# Side-chain chemistry at a nanobody interface with an HTH-type transcriptional activator

A protein surface that mixes charged side chains with exposed nonpolar ones poses a double problem: a binder must cover the hydrocarbon while compensating the polar groups for the water they lose. The target here, an HTH-type transcriptional activator from Bacillales, presented such a surface across its helices, its strands and a proline-rich loop.

Target sequence: MESSCQVDTALEILVGKWKHKILFQLINHDVMRFNELKRSIPGITQKMLTSQLRELEQNDIIQRQVYPQIPPKVEYSMTPYGESLKPLLDAMHSWGSNHIKHLDQLFPQTNEQ

Starting nanobody (VHH) sequence: QVQLQESGGGLVQPGGSLRLSCAASGSIFSDYDMGWYRQVPGKERELVATITTNDKLIFADSARGRFTISRGNAKNTVYLQMNNLKPEDTAVYYCWSLPYDDPDGVTWGQGTQVTVSS

In silico complex, binder last:
Amino acid sequence: MESSCQVDTALEILVGKWKHKILFQLINHDVMRFNELKRSIPGITQKMLTSQLRELEQNDIIQRQVYPQIPPKVEYSMTPYGESLKPLLDAMHSWGSNHIKHLDQLFPQTNEQ
Amino acid sequence: QVQLQESGGGLVQPGGSLRLSCAASGSIFSDYDMGWYRQVPGKERELVATITTNDKLIFADSARGRFTISRGNAKNTVYLQMNNLKPEDTAVYYCWSLPYDDPDGVTWGQGTQVTVSS
């Protein structure tokens, strides 16, 4: 029996706490170094960022470029294939923003506190 | 902290060959960019060859066609095969590594002397 829904496939790439944050940073900044990414994503550990980057690279979503200078420079950026995720990420962000507004209208923040 | 130990340097006549090796010791991580730079006294270090975590090869123009770079079966060792050596290849050769999961962890070896003279 085959799965009929490829939304699961997309979710496997995008689900989790960190991948969408990494991708938004790379989309917004074009090229980033590891420590720039780590600083831009509060709470992520070095080991977690490494794991997430390796997974994204393995799926051809991002690329890792080594420049042989002194000291060597390593940069991360979206692949052309990975950039095809931008409309999806934008739509998810827009929907999430609207959902928050919807909940605020249903359950206005009280002024207690 | 990874430490790098170069070996294989020495004195060789023009046209000769040498094979340098570099072994990483300490806490060994799974993937490294590794490679070789060289330094002639009074000049800045310059690229010789790099092998990336995805086994992509990068060579300086002066090395292309004469030198090859490879990894050992254990990913903690890299080799530089230098053929058809010339006097201008005389330098201290430094191994370097950058672990994928420690981007500030670039490590240099102490260097090995290669001298090409008749």

Residues are numbered sequentially along each chain, not by an antibody scheme. All structures and effects on binding described here were inferred by computation, and none was observed experimentally.

In the starting model, binder D31 and D33 formed salt bridges with target R54 and R64, respectively. The nanobody's CDR3 reached across the helices, while its framework met the target loop from P68 to P72. Each round compared a substitution with the working design, the best sequence up to that point.

## Round 1: P103S

P103S, in CDR3, left the ranking essentially unchanged and was not kept. The proline had rested against target F34, whereas serine only grazed target Q46. Binder D104 lost its hydrogen bond to target N35 while binder Y100 gained contact with target Y76, so losses and gains may have cancelled.

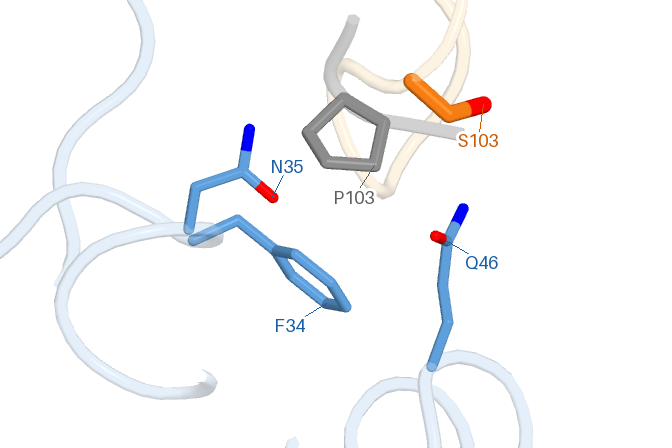
P103S, with the old side chain in gray, the new one in orange, and target F34, N35 and Q46 in blue. These views use one predicted model apiece and draw its polar contacts as dashes; some don't hold up in repeat predictions, and the text doesn't count them.

## Round 2: V106A

With V106A in CDR3, the design performed about as well in silico, and valine stayed. Both side chains lay against target P72, suggesting that valine's extra methyl groups added little.

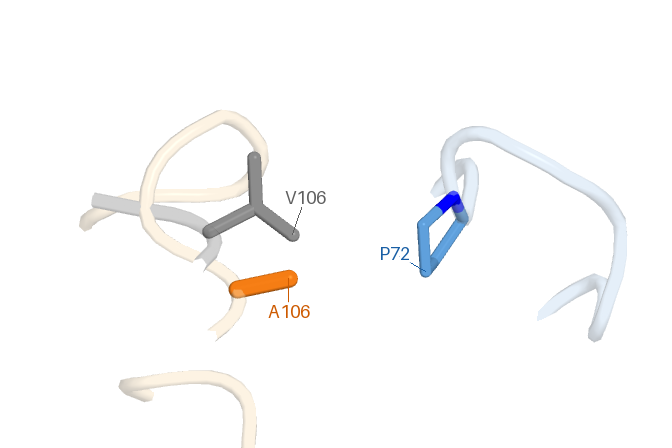
V106A beside target P72.

## Round 3: D102N

The CDR3 substitution D102N made no appreciable difference to the modelled interface and was set aside. Aspartate and asparagine alike merely brushed target Q46, so the charge had no evident role there.

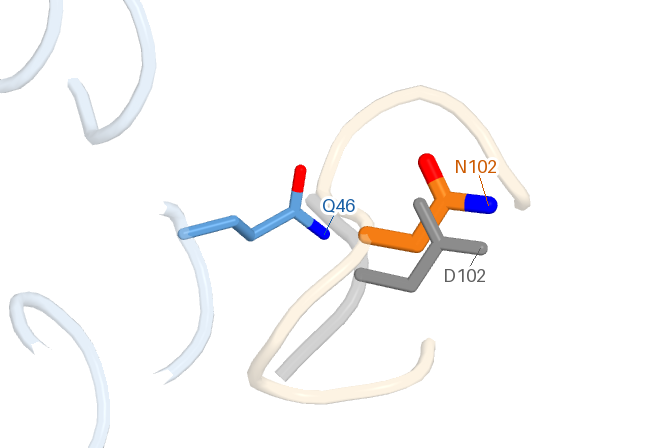
D102N beside target Q46.

## Round 4: T52F

T52F, in CDR2, ranked lower and was discarded. Threonine had made only glancing contact with target V66, and with phenylalanine the complex could not be modelled reliably. The ring may have been too bulky, although no dependable structure was available to support that inference.

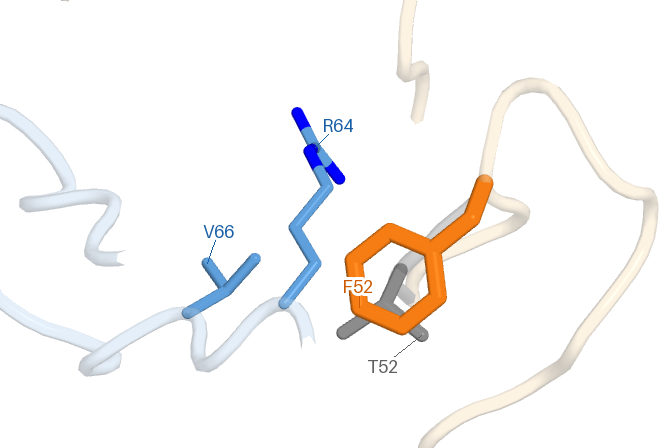
T52F with target R64 and V66.

## Round 5: V106F

V106F was predicted to stabilize the complex and entered the working design. Where valine had reached only target P72, phenylalanine covered I70, P71 and P72. A broad aromatic face suits isoleucine and proline rings, and burying more of this nonpolar loop plausibly explained the gain.

Elsewhere, the backbone of binder S30 gained a hydrogen bond to target R54, and binder D101 replaced P103 against target F34. Hydrogen bonds from binder Y37 to the target Q69 backbone and from binder D104 to target N35 were lost.

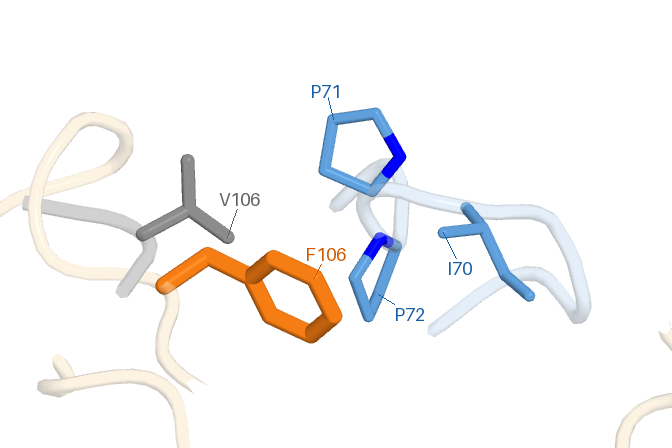
V106F with target I70, P71 and P72.

## Round 6: D33Q

The modelled interface deteriorated with D33Q in CDR1, so aspartate was retained. Its salt bridge to target R64 became a hydrogen bond from a neutral amide, and the nanobody shifted. Binder Y100 moved from target R54 and R64 toward F34 and Q46, while binder D101 paired with R64 instead. The original charge pair probably helped to hold the nanobody in register.

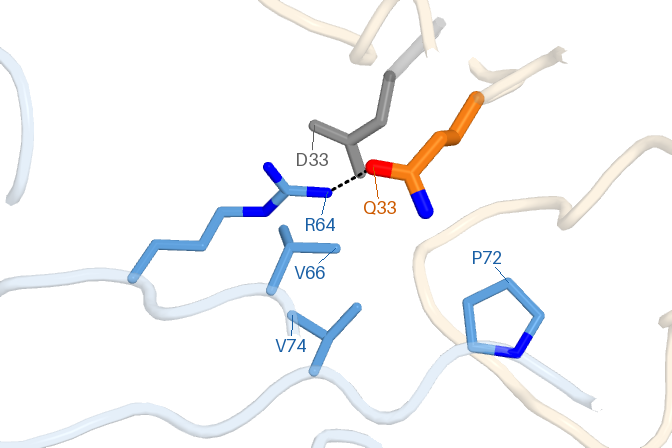
D33Q with target R64, V66, P72 and V74.

## Round 7: Y100S

Y100S, in CDR3, underperformed in silico and was dropped. Tyrosine had nestled among target T50, L53, R54, R64 and Y76 and hydrogen-bonded to E57; serine scarcely reached F34, T50 and R64. New hydrogen bonds to target R54, from binder N54 and the binder T53 backbone, apparently could not make up for the vacated space.

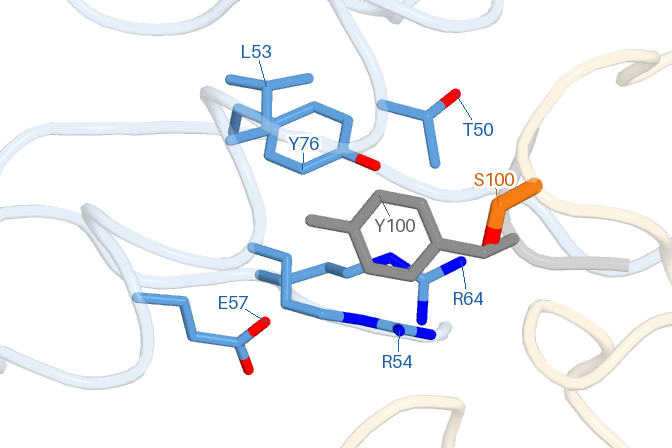
Y100S with target T50, L53, R54, E57, R64 and Y76.

## Round 8: Y100L

The Y100L variant was expected to be a weaker binder and was not adopted. Leucine preserved contact with target T50 and R64 but lost L53, R54, Y76 and the hydrogen bond to E57. Hydrophobicity alone seemed insufficient, perhaps because a short, branched chain could not extend along the site.

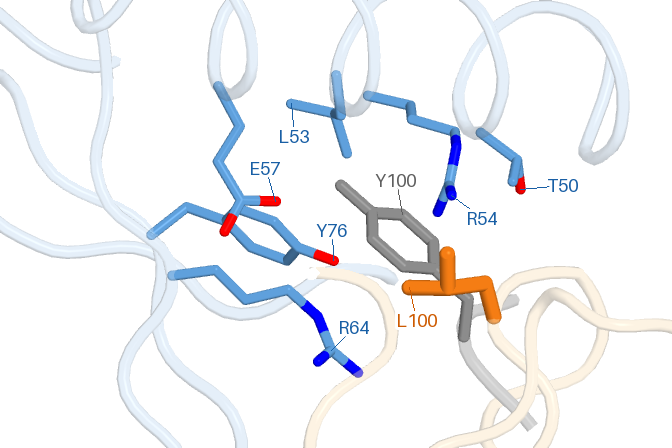
Y100L with target T50, L53, R54, E57, R64 and Y76.

## Round 9: D101Y

D101Y, in CDR3, was predicted to destabilize the complex and was rejected. Aspartate had contacted target F34 and T50, with its backbone hydrogen-bonded to target Q46. Tyrosine leaned on F34 and Q46 but gave up both T50 and that bond, suggesting that the ring disturbed the seating of the loop.

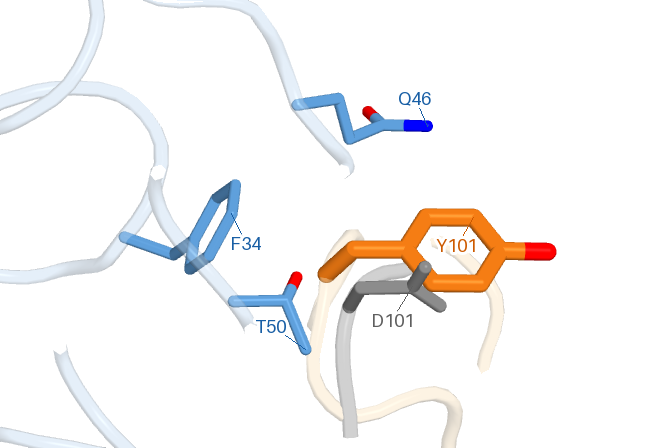
D101Y with target F34, Q46 and T50.

## Round 10: P103D

The modelled interface improved with P103D, which was carried forward. Proline by now only skimmed target N35, whereas aspartate settled against R33, F34 and N35 and hydrogen-bonded to the backbone of the latter two. These lie at the start of a helix, where free backbone NH groups typically welcome a carboxylate. That may explain why aspartate helped where neutral serine, in an earlier background, had not. Binder T52 and Y100 also gained contact with target V66 and F34, respectively.

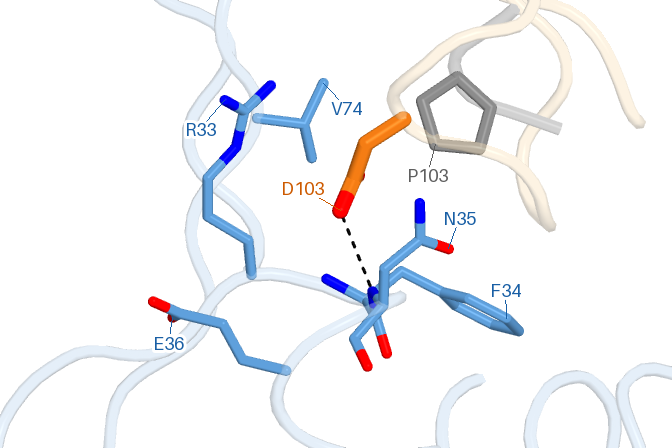
P103D with target R33, F34, N35, E36 and V74.

## Round 11: T53M

T53M, in CDR2, ranked far lower and was not retained. Threonine had lightly touched target R54 and R64; methionine pressed against both, and binder Y100 gained a hydrogen bond to target Y76. These added contacts did not explain the large penalty, though crowding the arginines or screening them from water might have contributed.

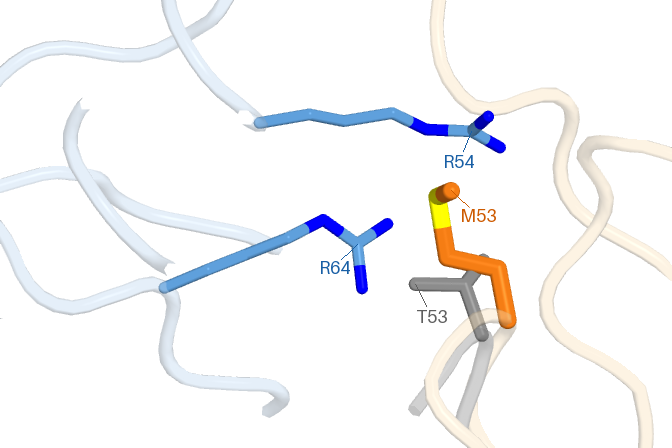
T53M with target R54 and R64.

## Round 12: F29S

F29S, in CDR1, outperformed the working design in silico and was incorporated. Neither side chain made persistent contact with the target, so the contacts offered no direct explanation. An effect on the conformation of CDR1, which carries binder D31 and D33, was one possibility.

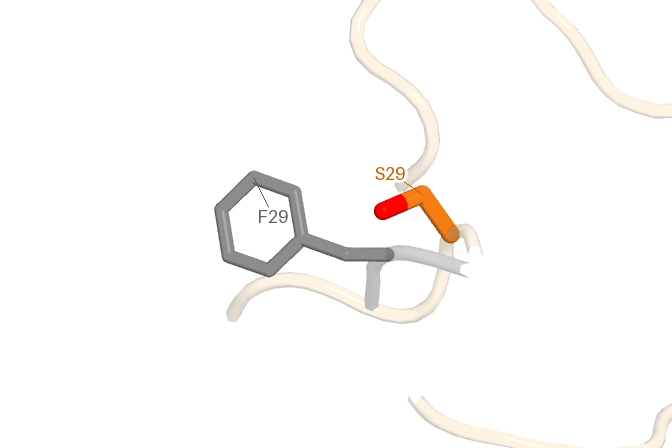
F29S, with no target residue near enough to be drawn.

## Round 13: D104H

With D104H in CDR3, the design was expected to bind more weakly, and aspartate stayed. Both residues hardly reached target N35, but binder I58 lost a contact with target P68 that the working design had acquired. Removing negative charge near an arginine-rich surface may have mattered; the local contacts did not settle the cause.

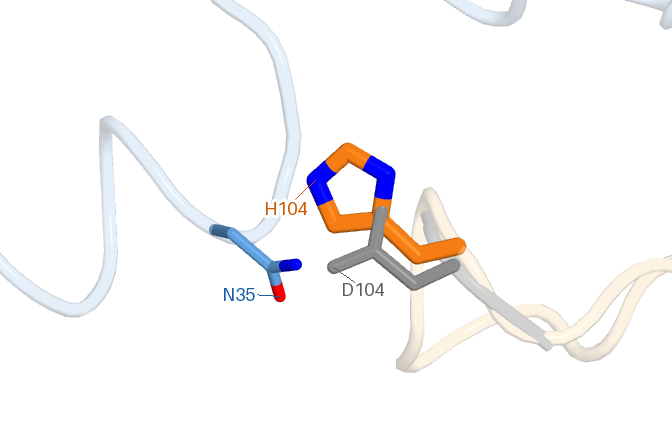
D104H beside target N35.

## Round 14: T53Q

The modelled interface deteriorated sharply with T53Q, which was discarded. In this working design threonine hydrogen-bonded to target R64, whereas glutamine bonded to R54. Binder I58 lost contact with target P68, although binder D103 gained a salt bridge to target R33. Since nonpolar methionine and polar glutamine both fared badly, length seemed a likelier problem than polarity.

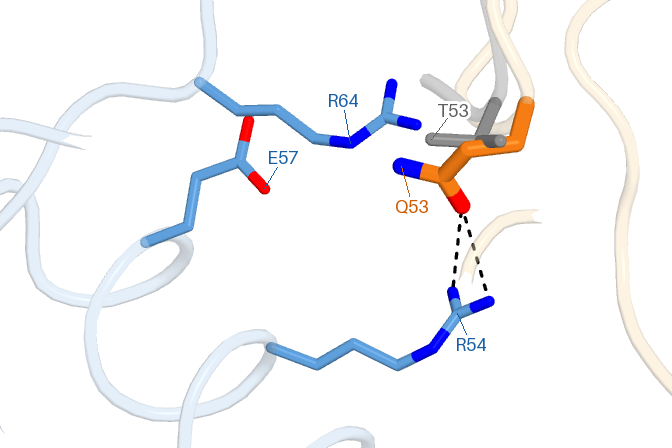
T53Q with target R54, E57 and R64.

## Round 15: S30Q

S30Q, in CDR1, ranked level with the working design and was not taken up. Serine had hydrogen-bonded to target R54 through both side chain and backbone. Glutamine kept only the backbone bond, implying that the hydroxyl was dispensable.

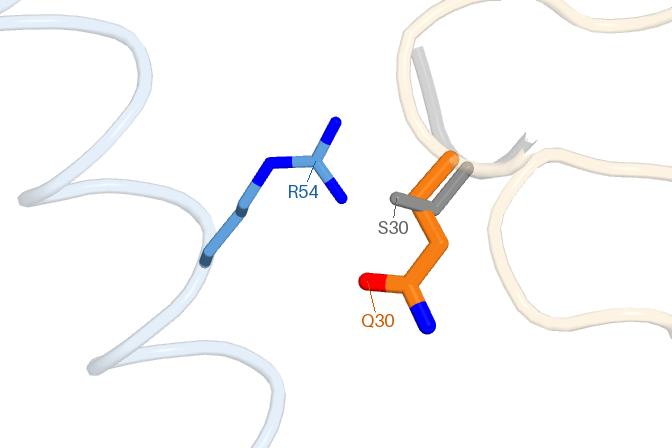
S30Q beside target R54.

## Round 16: Y100W

Y100W was predicted to destabilize the complex severely and was rejected. Tryptophan contacted the same target residues as tyrosine now did: F34, T50, L53, R54, R64 and Y76. Binder T53 lost its hydrogen bond to target R64, while binder D101 gained one to target Q46. The larger indole may have strained the fit, but these modest changes did not account for so large a decline.

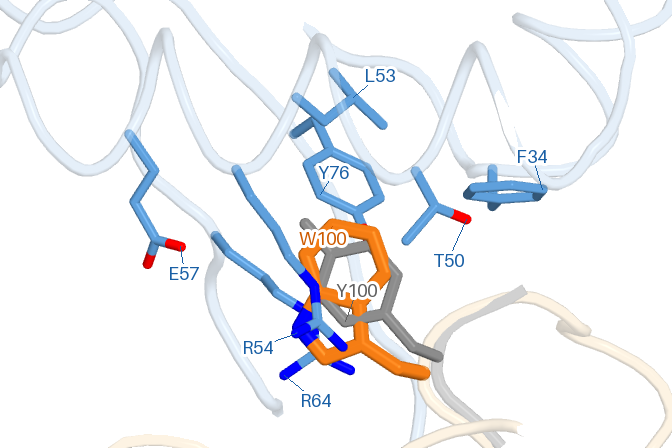
Y100W with target F34, T50, L53, R54, R64 and Y76.

## Round 17: Y100M

The Y100M variant roughly matched the working design in silico, and tyrosine remained. Of the ring's target partners, methionine kept only T50 and R54, while binder T53 drew against target R64. An aromatic ring therefore appeared unnecessary. A flexible, unbranched chain may have fitted where leucine could not, although the two were tried in different backgrounds.

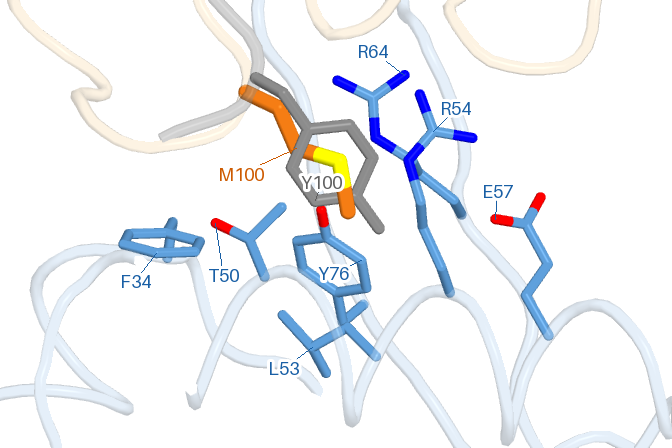
Y100M with target F34, T50, L53, R54, R64 and Y76.

## Round 18: D102N

Tried again in the updated design, D102N left the predicted stability about the same and was not kept. Aspartate had faint contacts with target F34, N35 and Q46, and asparagine with N35 alone, consistent with a peripheral position.

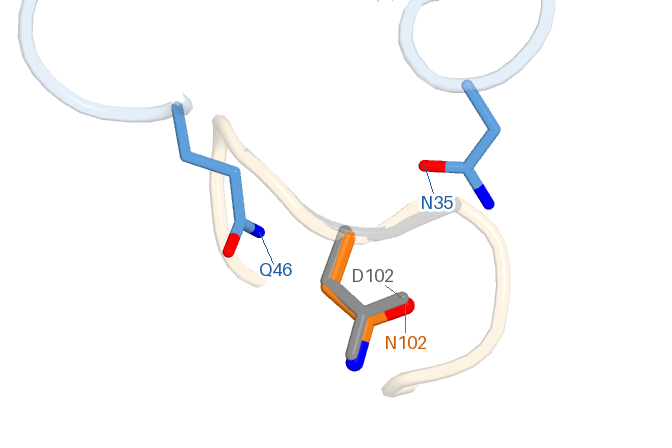
D102N with target N35 and Q46.

## Round 19: Y100R

Y100R ranked lower, leaving tyrosine in place. Arginine formed a salt bridge with target E57 but lay against the positively charged target R54 and R64, and it lost F34, T50, L53 and Y76. Repulsion and reduced packing probably outweighed both the new charge pair and a hydrogen bond gained between binder D101 and target T50.

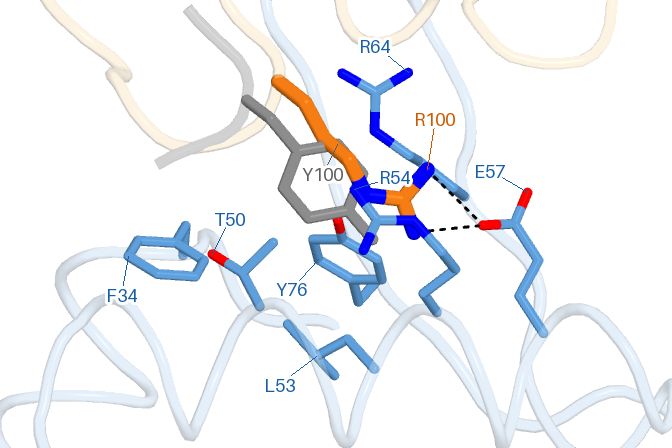
Y100R with target F34, T50, L53, R54, E57, R64 and Y76.

## The final design: F29S+P103D+V106F

The best design overall carried F29S+P103D+V106F. It ranked far higher than the starting nanobody, and its interface was predicted with confidence.

Final sequence: QVQLQESGGGLVQPGGSLRLSCAASGSISSDYDMGWYRQVPGKERELVATITTNDKLIFADSARGRFTISRGNAKNTVYLQMNNLKPEDTAVYYCWSLPYDDDDGFTWGQGTQVTVSS

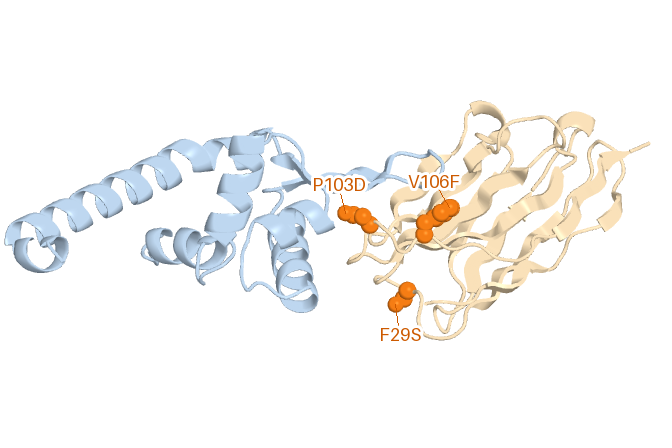
The whole final complex, with the target in pale blue, the binder in pale orange and the side chains that differ from the start as orange spheres.

## What the predictions favored

At the target's nonpolar loop, the predictions favored broad hydrophobic cover: phenylalanine at binder position 106 over target I70, P71 and P72, alongside binder Y37, L47 and W96. At the helix beginning with target F34 and N35, they favored aspartate at binder position 103 to accept backbone hydrogen bonds. Serine was preferred to phenylalanine at binder position 29, for reasons the contacts left open.

Around target R54 and R64, the preferred binder kept its acidic D31 and D33, small threonines at 52 and 53, and tyrosine at 100, where methionine was the only comparable replacement tried. Binder D101 and D104 were better retained, whereas positions 30 and 102 tolerated the polar alternatives tested.

The binder changes to avoid were loss of charge at 33, bulky rings at 52 or 101, longer side chains at 53, and a tiny, branched, oversized or positive residue at 100. Added contacts alone did not ensure a higher ranking: the predictions appeared to favor side chains whose size and charge matched the patch of target they faced.